# Pairing a minibinder with a strand of a Roadblock/LAMTOR2 domain

A phenylalanine projects from an accessible strand of the target, a Roadblock/LAMTOR2 domain-containing protein from a Chloroflexota bacterium. Helices and many charged side chains surround it. All structures and outcomes described here are computed: they are plausible predictions that no experiment has verified.

Target sequence: MTQDQPSGMPLAFQERIPISEQQLEHIQRILSNLSQGLDSLPVVLSQDSEVIGSAGRADEALAARIARLAARIWREGASRPAREFICFEEEVIDEADERISLLLYSVHITGAVTLTIGWQMSITLTQLRAEAAEARAALRNVLAAHE

Starting minibinder: EEEEEEVKIIIRAKLNDDEIAALIPPLLPFLAAVAARSRRRRRRRYFTIFRNADNDVEVTVVVESSSR

Predicted complex (target, then binder):
């Protein structure tokens, strides 16, 4: 499991945060609690585009799509002093008669780690931000203090 | 030789949570109206609202289309 041997390339260029099994269990509890307080909305914690954990109505495919979109939007906003974003994205493919849409709320945690929530507007933005801020504080403690 | 078509609109303001949330419902019809002027077979439309610590927000609205 601990196979991350030096490969000759400095890990600082990747900005990957190693996460222990104990940290993953704590993260999962935080994500589950957040989602339960938000009527089981999908919640995804990701490092860049890689899913660290998810909860709520997010199967693996949805969690991966949320993580990829969030990483793209954060990269597009990298020149801004932004702490959070809301993104609505809809793709319409006429030949397939498909409509794929997401409304996301995302907040920066630390480094390349972000928390993203599939938002339904029956939950107010004020409540969403308050719940996310509480989860953010807990996640930052898990990722920073316990290593 | 066909190229992606993109319409981008940027708005900056100081907005609180209620004002930000109020932007979302009217943005959806606007995106639909802009997208309806495209004859491309694949359309992507989105908006992004970035917020900093001082409630300064930047709203970016993008409509992209491709004929692929």
């Amino acid at each position: 499991m601990t196979q991350d041997q030096p490969s000759g390339m400095p890990l600082a260029f990747q900005e990957r945060i190693p996460i222990s099994e104990q940290q993953l269990e704590h993260i999962q509890r935080i994500l589950s609690n957040l989602s339960q307080g938000l009527d089981s909305l999908p919640v995804v914690l990701s490092q860049d585009s890689e899913v660290i954990g998810s909860a709520g109505r997010a199967d693996e495919a949805l969690a991966a799509r949320i993580a990829r979109l969030a990483a793209r939007i954060w990269r597009e906003g990298a020149s801004r002093p932004a702490r959070e974003f809301i993104c609505f994205e809809e793709e319409v493919i006429d030949e397939a008669d498909e409509r794929i849409s997401l409304l996301l709320y995302s907040v920066h945690i630390t480094g390349a780690v972000t928390l993203t929530i599939g938002w339904q507007m029956s939950i107010t933005l004020t409540q969403l931000r308050a719940e996310a801020a509480e989860a953010r504080a807990a996640l930052r403690n898990v990722l920073a203090a316990h290593e | 030789e066909e190229e992606e078509e993109e319409v981008k609109i940027i708005i900056r303001a100081k907005l609180n949570d209620d004002e930000i949330a109020a932007l979302i419902p009217p943005l959806l019809p606007f995106l639909a109206a802009v997208a309806a002027r495209s004859r491309r077979r694949r359309r992507r439309r989105y908006f992004t609202i970035f917020r900093n610590a001082d409630n300064d927000v930047e709203v970016t609205v993008v409509v992209e289309s491709s004929s692929r």

The binder lays its second strand along target residues Arg83 to Val92, while its helix covers that phenylalanine, Phe88, and nearby Trp119, Met121 and Leu125. Residues numbered 68 or below are the binder's here, and higher numbers are the target's. Each trial is compared with the working design, the best so far, which changes only when a mutation is said to be kept.

## Trial 1: p.Asp18Ser

Serine at helix position 18 leaves predicted binding about the same. Aspartate only grazes target Thr126, and serine has no steady partner. Binder Tyr46 gains contacts with Ile73, Glu76 and Cys87, while Asp17 loses packing on Arg129, with no net benefit.

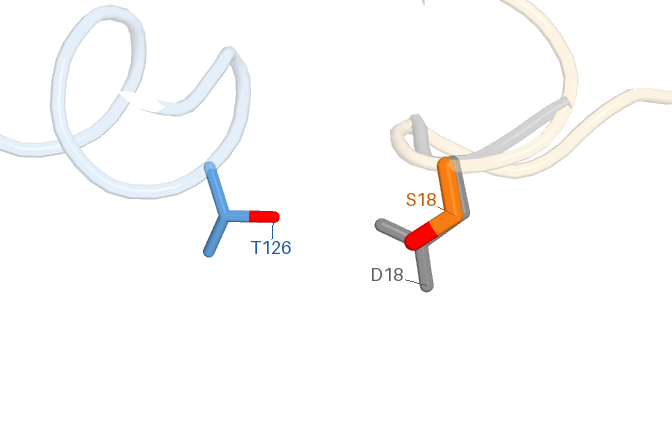
Position p.Asp18Ser near Thr126, with the old side chain gray, the new one orange and target residues blue. Here and below, any dashes link polar atoms that lie close in one sampled model; the description keeps to bonds found in a majority of the models.

## Trial 2: p.Asp18Thr

With threonine in the same place, the predicted effect is neutral. It also makes no lasting contact, and Asp17 again loses packing on Arg129. Position 18 appears not to need its charge.

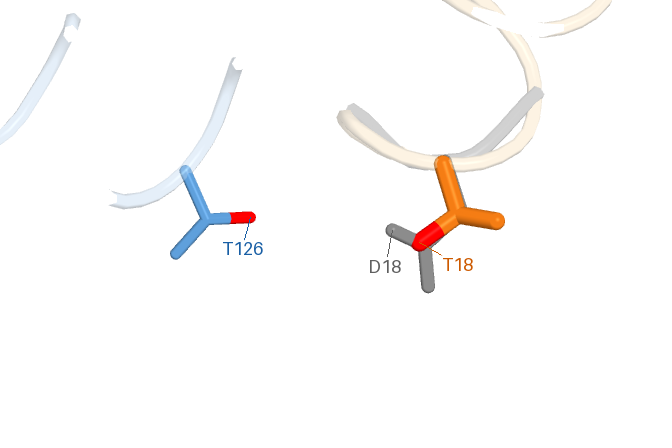
The p.Asp18Thr mutation beside target Thr126.

## Trial 3: p.Ala53Glu

Glutamate in the loop after the second strand is expected neither to help nor to hurt. Alanine rests against target Arg83, whereas glutamate only brushes it. Opposite charges can be neighbours without forming a salt bridge.

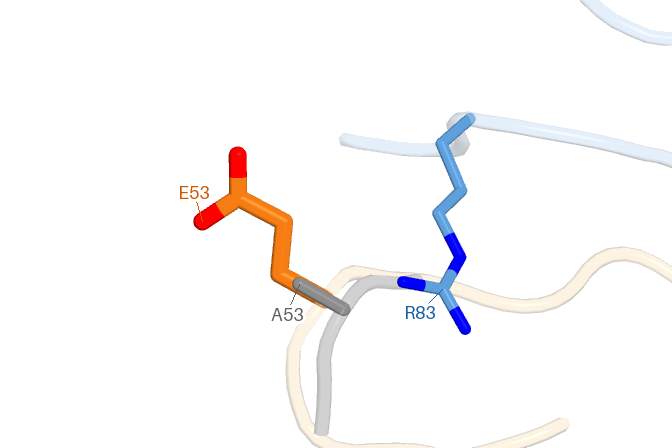
The p.Ala53Glu mutation beside target Arg83.

## Trial 4: p.Arg43Glu

Reversing this charge early in the second strand has little predicted effect. The salt bridge to target Asp94 disappears, but the backbone hydrogen bond to Val92 survives, suggesting that the bridge is dispensable.

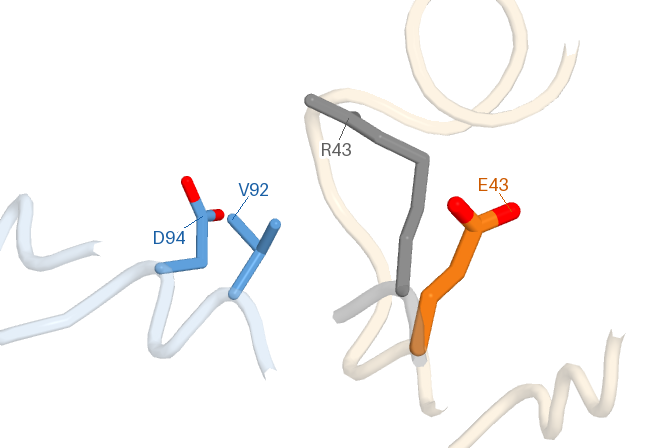
The p.Arg43Glu mutation with target Val92 and Asp94.

## Trial 5: p.Phe50Tyr + p.Arg51Asn + p.Thr60Val

This combination is about as likely to bind as the working design, by the model. On the second strand, Tyr50 retains phenylalanine's packing and adds hydrogen bonds to the backbone of target Ile73 and Gly77. Asn51 preserves strand pairing, trades a salt bridge with Glu84 for a hydrogen bond, and leaves Arg129. Position 60, on the third strand, remains at the fringe of Arg80. Gains and losses may cancel.

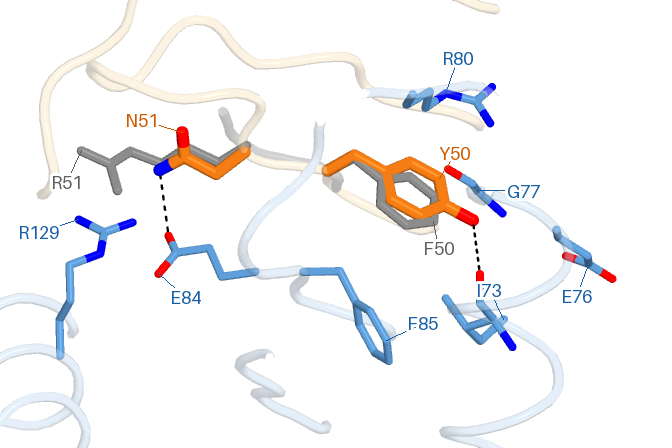
The p.Phe50Tyr and p.Arg51Asn mutations among target Ile73, Gly77, Glu84 and Arg129.

## Trial 6: p.Asp17Gln + p.Ile49Leu + p.Phe50His

These mutations are predicted to weaken binding, and the model cannot place the binder reliably. Glutamine removes the charge that pairs helix residue Asp17 with target Arg129. Leucine is less suited to strands than Ile49, which pairs with Ile86, and histidine offers a smaller, more polar ring at position 50. Any of these could contribute.

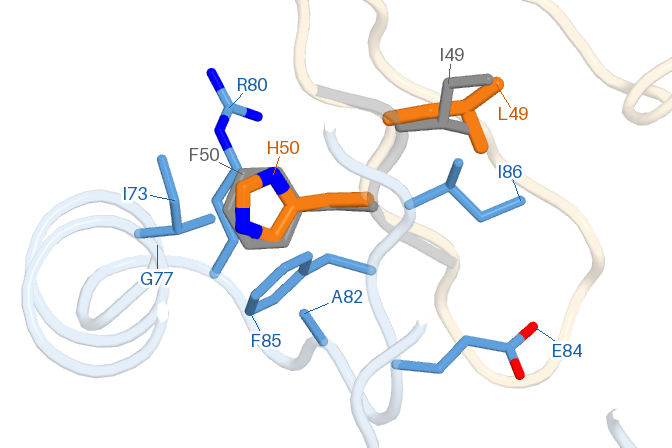
The p.Phe50His and p.Ile49Leu mutations near target Ile73, Phe85 and Ile86.

## Trial 7: p.Arg41Gln + p.Ile49Ala + p.Ala53Ile

The predicted effect is negative. Loop residue 41 loses its backbone bond to target Asp94 and its packing on Glu95. Ala49 still pairs with Ile86, while Ile53 shifts from Arg83 to Pro81. Binder Phe50 and Glu58 both lose packing on Arg80. Both ends of the strand are disturbed, so no single cause stands out.

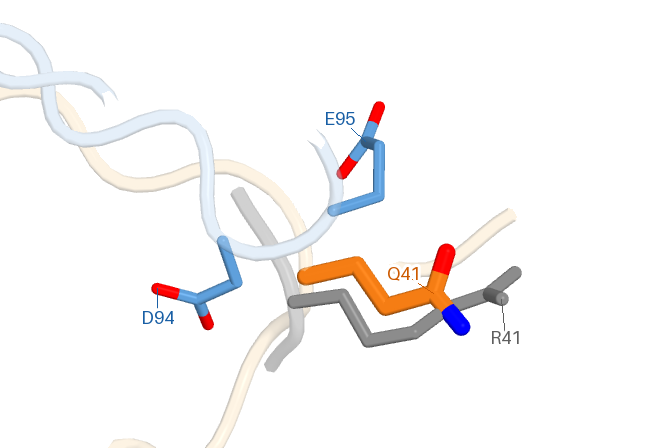
The p.Arg41Gln mutation with target Asp94 and Glu95.

## Trial 8: p.Ala53Ser

Serine at loop position 53 makes no appreciable difference to predicted binding. Its contact with target Arg83 lapses, as does Arg51's backbone bond to that residue, while Tyr46 gains a hydrogen bond to Glu76. This end of the strand seems to tolerate some loosening.

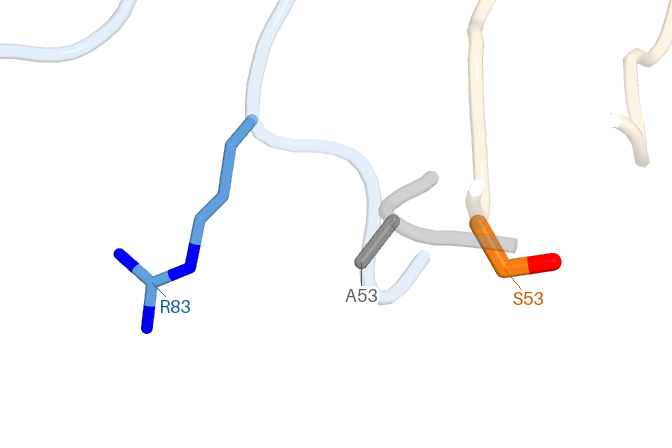
The p.Ala53Ser mutation beside target Arg83.

## Trial 9: p.Ile24Lys + p.Phe47Asp + p.Phe50Val

This variant is much less likely to bind, by the model, and has no dependable docked position. Charges replace helix residue Ile24, which covers target Trp119 and Met121, and strand residue Phe47, which lies against Phe88. Valine removes the ring at position 50. Lost hydrophobic packing is a likely cause, though the shares are unknown.

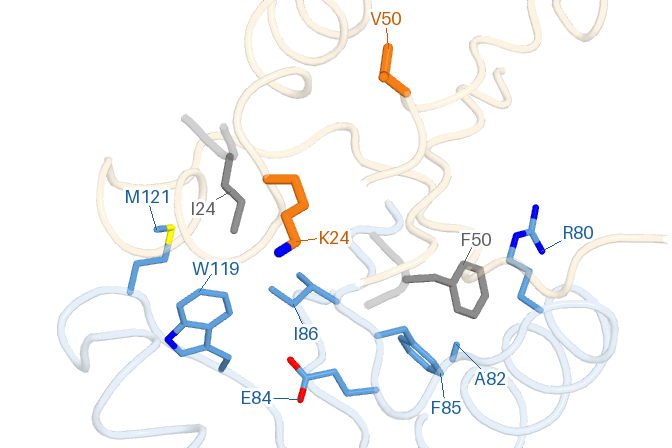
The p.Phe50Val and p.Ile24Lys mutations, overlaid on the earlier pose, near target Phe85, Trp119 and Met121.

## Trial 10: p.Asp18Asn

Asparagine at position 18 leaves predicted binding essentially unchanged. Like aspartate, it skims target Thr126, and Tyr46 gains the contacts seen in trial 1. All the polar replacements tried suggest a peripheral position.

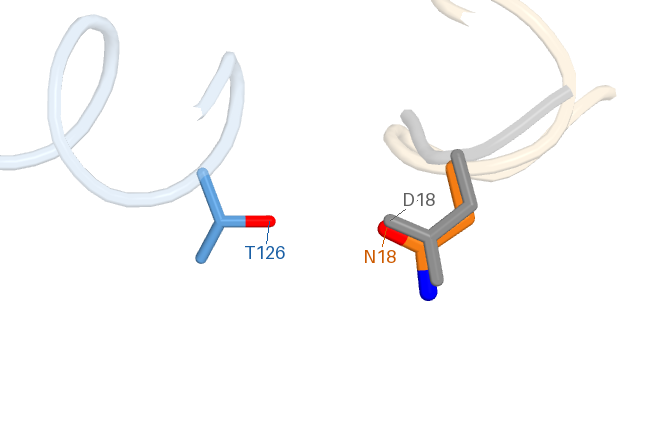
The p.Asp18Asn mutation beside target Thr126.

## Trial 11: p.Tyr46Phe

Removing this hydroxyl from the second strand is expected to be neutral. Tyrosine packs on target Glu89, whereas phenylalanine packs on Phe88 and bonds to its backbone. Binder Arg41 and Arg43 lose backbone bonds to Asp94 and Val92, so the new contacts may simply compensate.

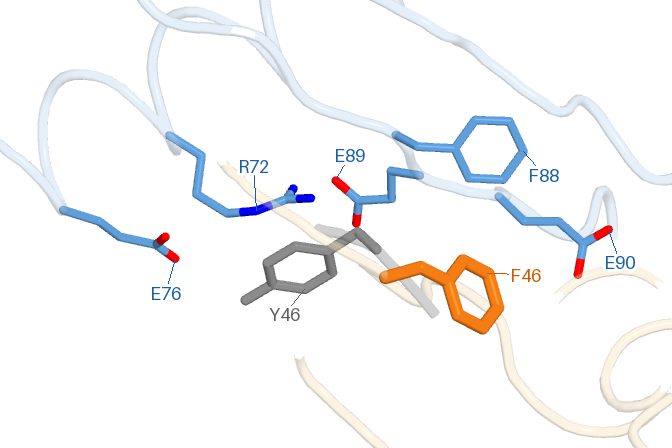
The p.Tyr46Phe mutation with target Phe88 and Glu89.

## Trial 12: p.Pro25Leu + p.Phe47Ser + p.Arg51Glu

Together these mutations are expected to hurt, and the binder's placement becomes uncertain. Helix residue Pro25 has only a glancing contact with target Met121. Serine removes the ring lying on Phe88, and Glu51 puts a negative charge where arginine pairs with Glu84. The strand mutations are plausible causes, but neither is isolated.

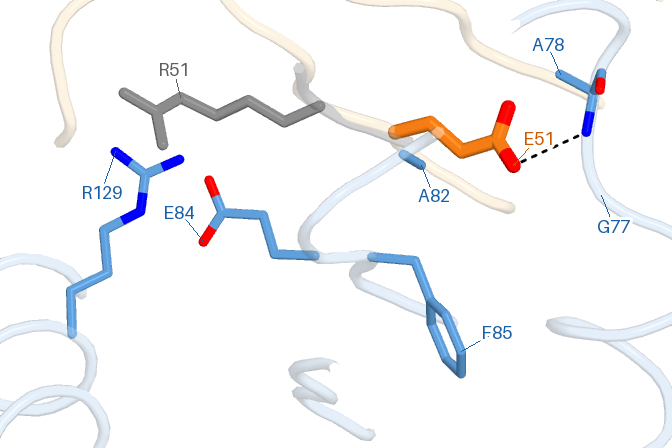
The p.Arg51Glu mutation near target Glu84 and Arg129.

## Trial 13: p.Glu58Gln

Neutralizing this third-strand residue scarcely alters predicted binding. Its salt bridge to target Arg80 goes, along with Phe50's packing on Arg80 and Asn52's on Pro81, while Thr48 gains Cys87. Water competes for exposed charges, which may explain the bridge's low value.

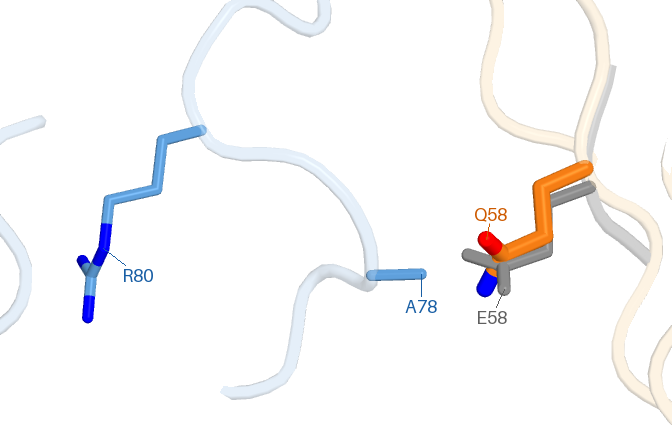
The p.Glu58Gln mutation near target Ala78 and Arg80.

## Trial 14: p.Arg43Ser + p.Phe47Lys + p.Ile49Met

The predicted effect of these second-strand mutations is strongly negative, with no trustworthy arrangement of the complex. Serine gives up the bridge to target Asp94, a loss tolerated in trial 4. Lysine replaces the ring against Phe88, and flexible methionine replaces strand-favoring Ile49. Every variant lacking Phe47 fares poorly, although each carries other mutations.

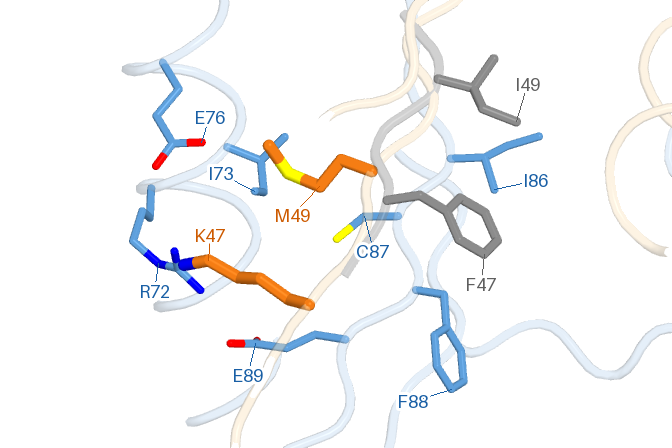
The p.Phe47Lys and p.Ile49Met mutations, overlaid on the earlier pose, near target Ile86 and Phe88.

## Trial 15: p.Phe50Tyr

Tyrosine at position 50 is predicted to strengthen binding greatly, and it is kept. The ring still packs on target Ile73, Gly77, Arg80, Ala82 and Phe85, and the residue now hydrogen-bonds to the backbone of Ile73 and Gly77. Glycine's lack of a side chain probably leaves the helix backbone accessible to the hydroxyl.

Binder Tyr46 also gains contacts with Ile73 and Glu76, but similar gains accompany neutral trials, so the hydroxyl is the likelier explanation. In trial 5, p.Arg51Asn, p.Thr60Val or both apparently mask this benefit.

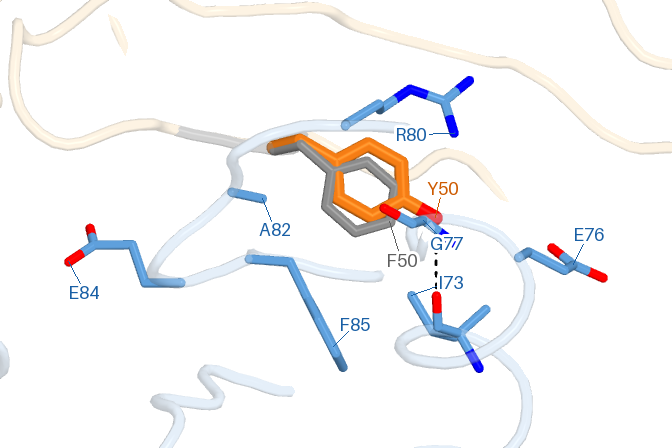
The p.Phe50Tyr mutation among target Ile73, Gly77, Arg80, Ala82 and Phe85.

## Trial 16: p.Ala35Val

Valine at helix position 35 makes the Tyr50 design less likely to bind, by the model. Neither residue steadily touches the target, although Tyr46 loses packing on Glu76 and Cys87. Local contacts do not explain the result; valine's poorer fit to helices may act indirectly.

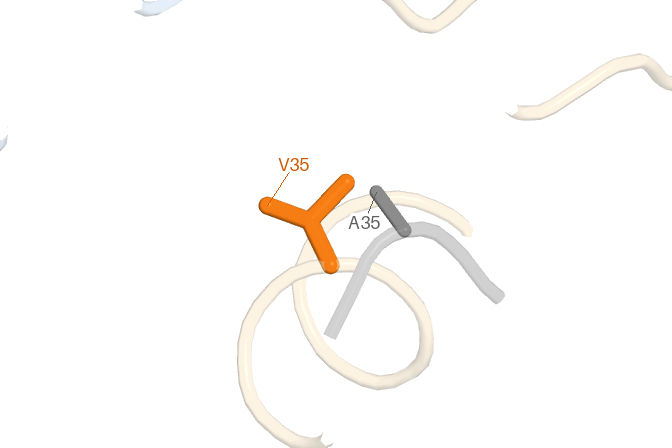
The p.Ala35Val mutation, with no target residue close enough to draw.

## Trial 17: p.Ile24Val + p.Leu28Arg + p.Asn52Asp

This set is expected to help, and all three mutations are kept. In the helix, the smaller Val24 packs on target Leu103 and Met121 instead of Trp119 and Met121. Arg28 retains leucine's contact with Phe88; arginine's long chain and flat charged group can both lie against a ring.

On the second strand, Asp52 still touches Pro81 and brings negative charge near Arg80 and Arg83, though without a salt bridge. Tyr46 gains a hydrogen bond to target Arg72. The credit belongs to the combination.

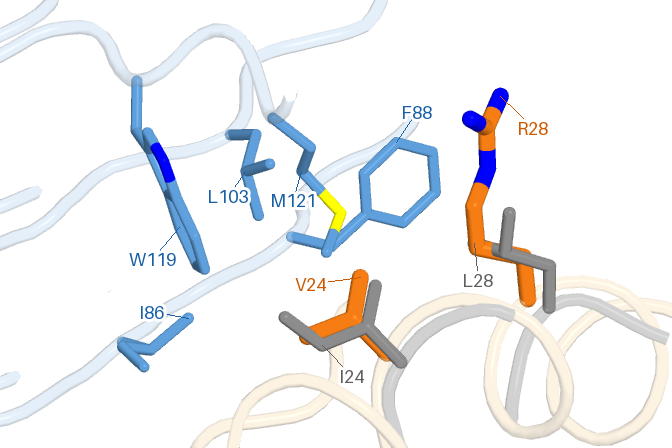
The p.Ile24Val and p.Leu28Arg mutations near target Phe88, Leu103, Trp119 and Met121.

## Trial 18: p.Ala21Val + p.Thr48Val + p.Ala53Glu

These mutations are predicted to weaken binding sharply. Helix residue Val21 packs on target Leu125, strand residue Val48 adds Cys87 to its contacts with Ile73 and Phe85, and Glu53 forms a salt bridge with Arg83. However, Asp17 loses its hold on Thr126, Tyr46 loses its bond to Arg72, and binder Arg12 approaches the like-charged Arg80. New contacts can evidently come at the expense of existing ones.

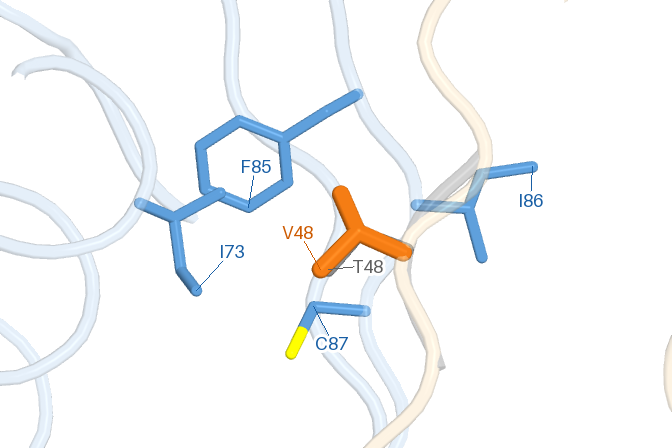
The p.Thr48Val mutation with target Ile73, Phe85 and Cys87.

## Trial 19: p.Ala21Val

On its own, valine at position 21 has a strongly negative predicted effect. Alanine sits lightly against target Trp119, Met121 and Leu125, whereas valine packs on Leu125. Asp17, Tyr50 and Asp52 lose packing on Thr126, Arg80 and Pro81, respectively, and Arg12 again nears Arg80. The branched side chain probably wedges the helix out of position, and could by itself account for trial 18.

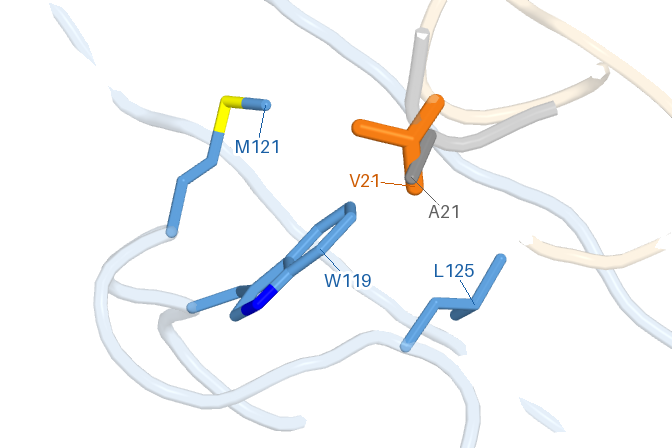
The p.Ala21Val mutation with target Trp119, Met121 and Leu125.

## The final design

The best design comes from trial 17 and carries p.Ile24Val + p.Leu28Arg + p.Phe50Tyr + p.Asn52Asp. By the model, it is far more likely to bind than the starting design, and its interface is confidently predicted.

Final sequence: EEEEEEVKIIIRAKLNDDEIAALVPPLRPFLAAVAARSRRRRRRRYFTIYRDADNDVEVTVVVESSSR

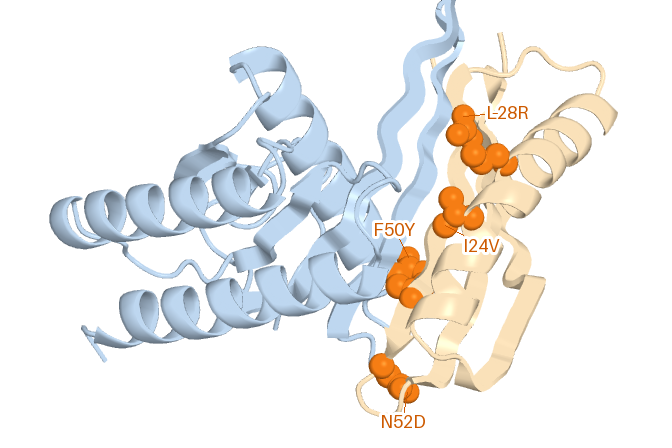
The final complex, with the target pale blue, the binder pale orange and side chains that differ from the start as orange spheres.

## What this target wants

The predictions favor a strand, binder residues 43 to 51, paired along target Arg83 to Val92. Its clearest preference is tyrosine at position 50, combining ring packing with hydrogen bonds to the backbone of Ile73 and Gly77. Phe47 against Phe88, a branched residue at 49 and Arg51 beside Glu84 appear worth retaining, although that evidence comes from combined mutations.

In the helix, the predictions favor alanine at 21 and 35, a compact hydrophobic residue at 24 and a long side chain at 28 over Phe88. Asp17 anchors the modelled helix to Thr126 and Arg129. Positions 18, 43, 53 and 58 tolerate the polar substitutions tried singly.

The changes to avoid, by the model, are valine at 21 or 35 and combinations that strip hydrophobic side chains from 24, 47 or 50. An added contact is expected to help only if the rest of the interface can accommodate it.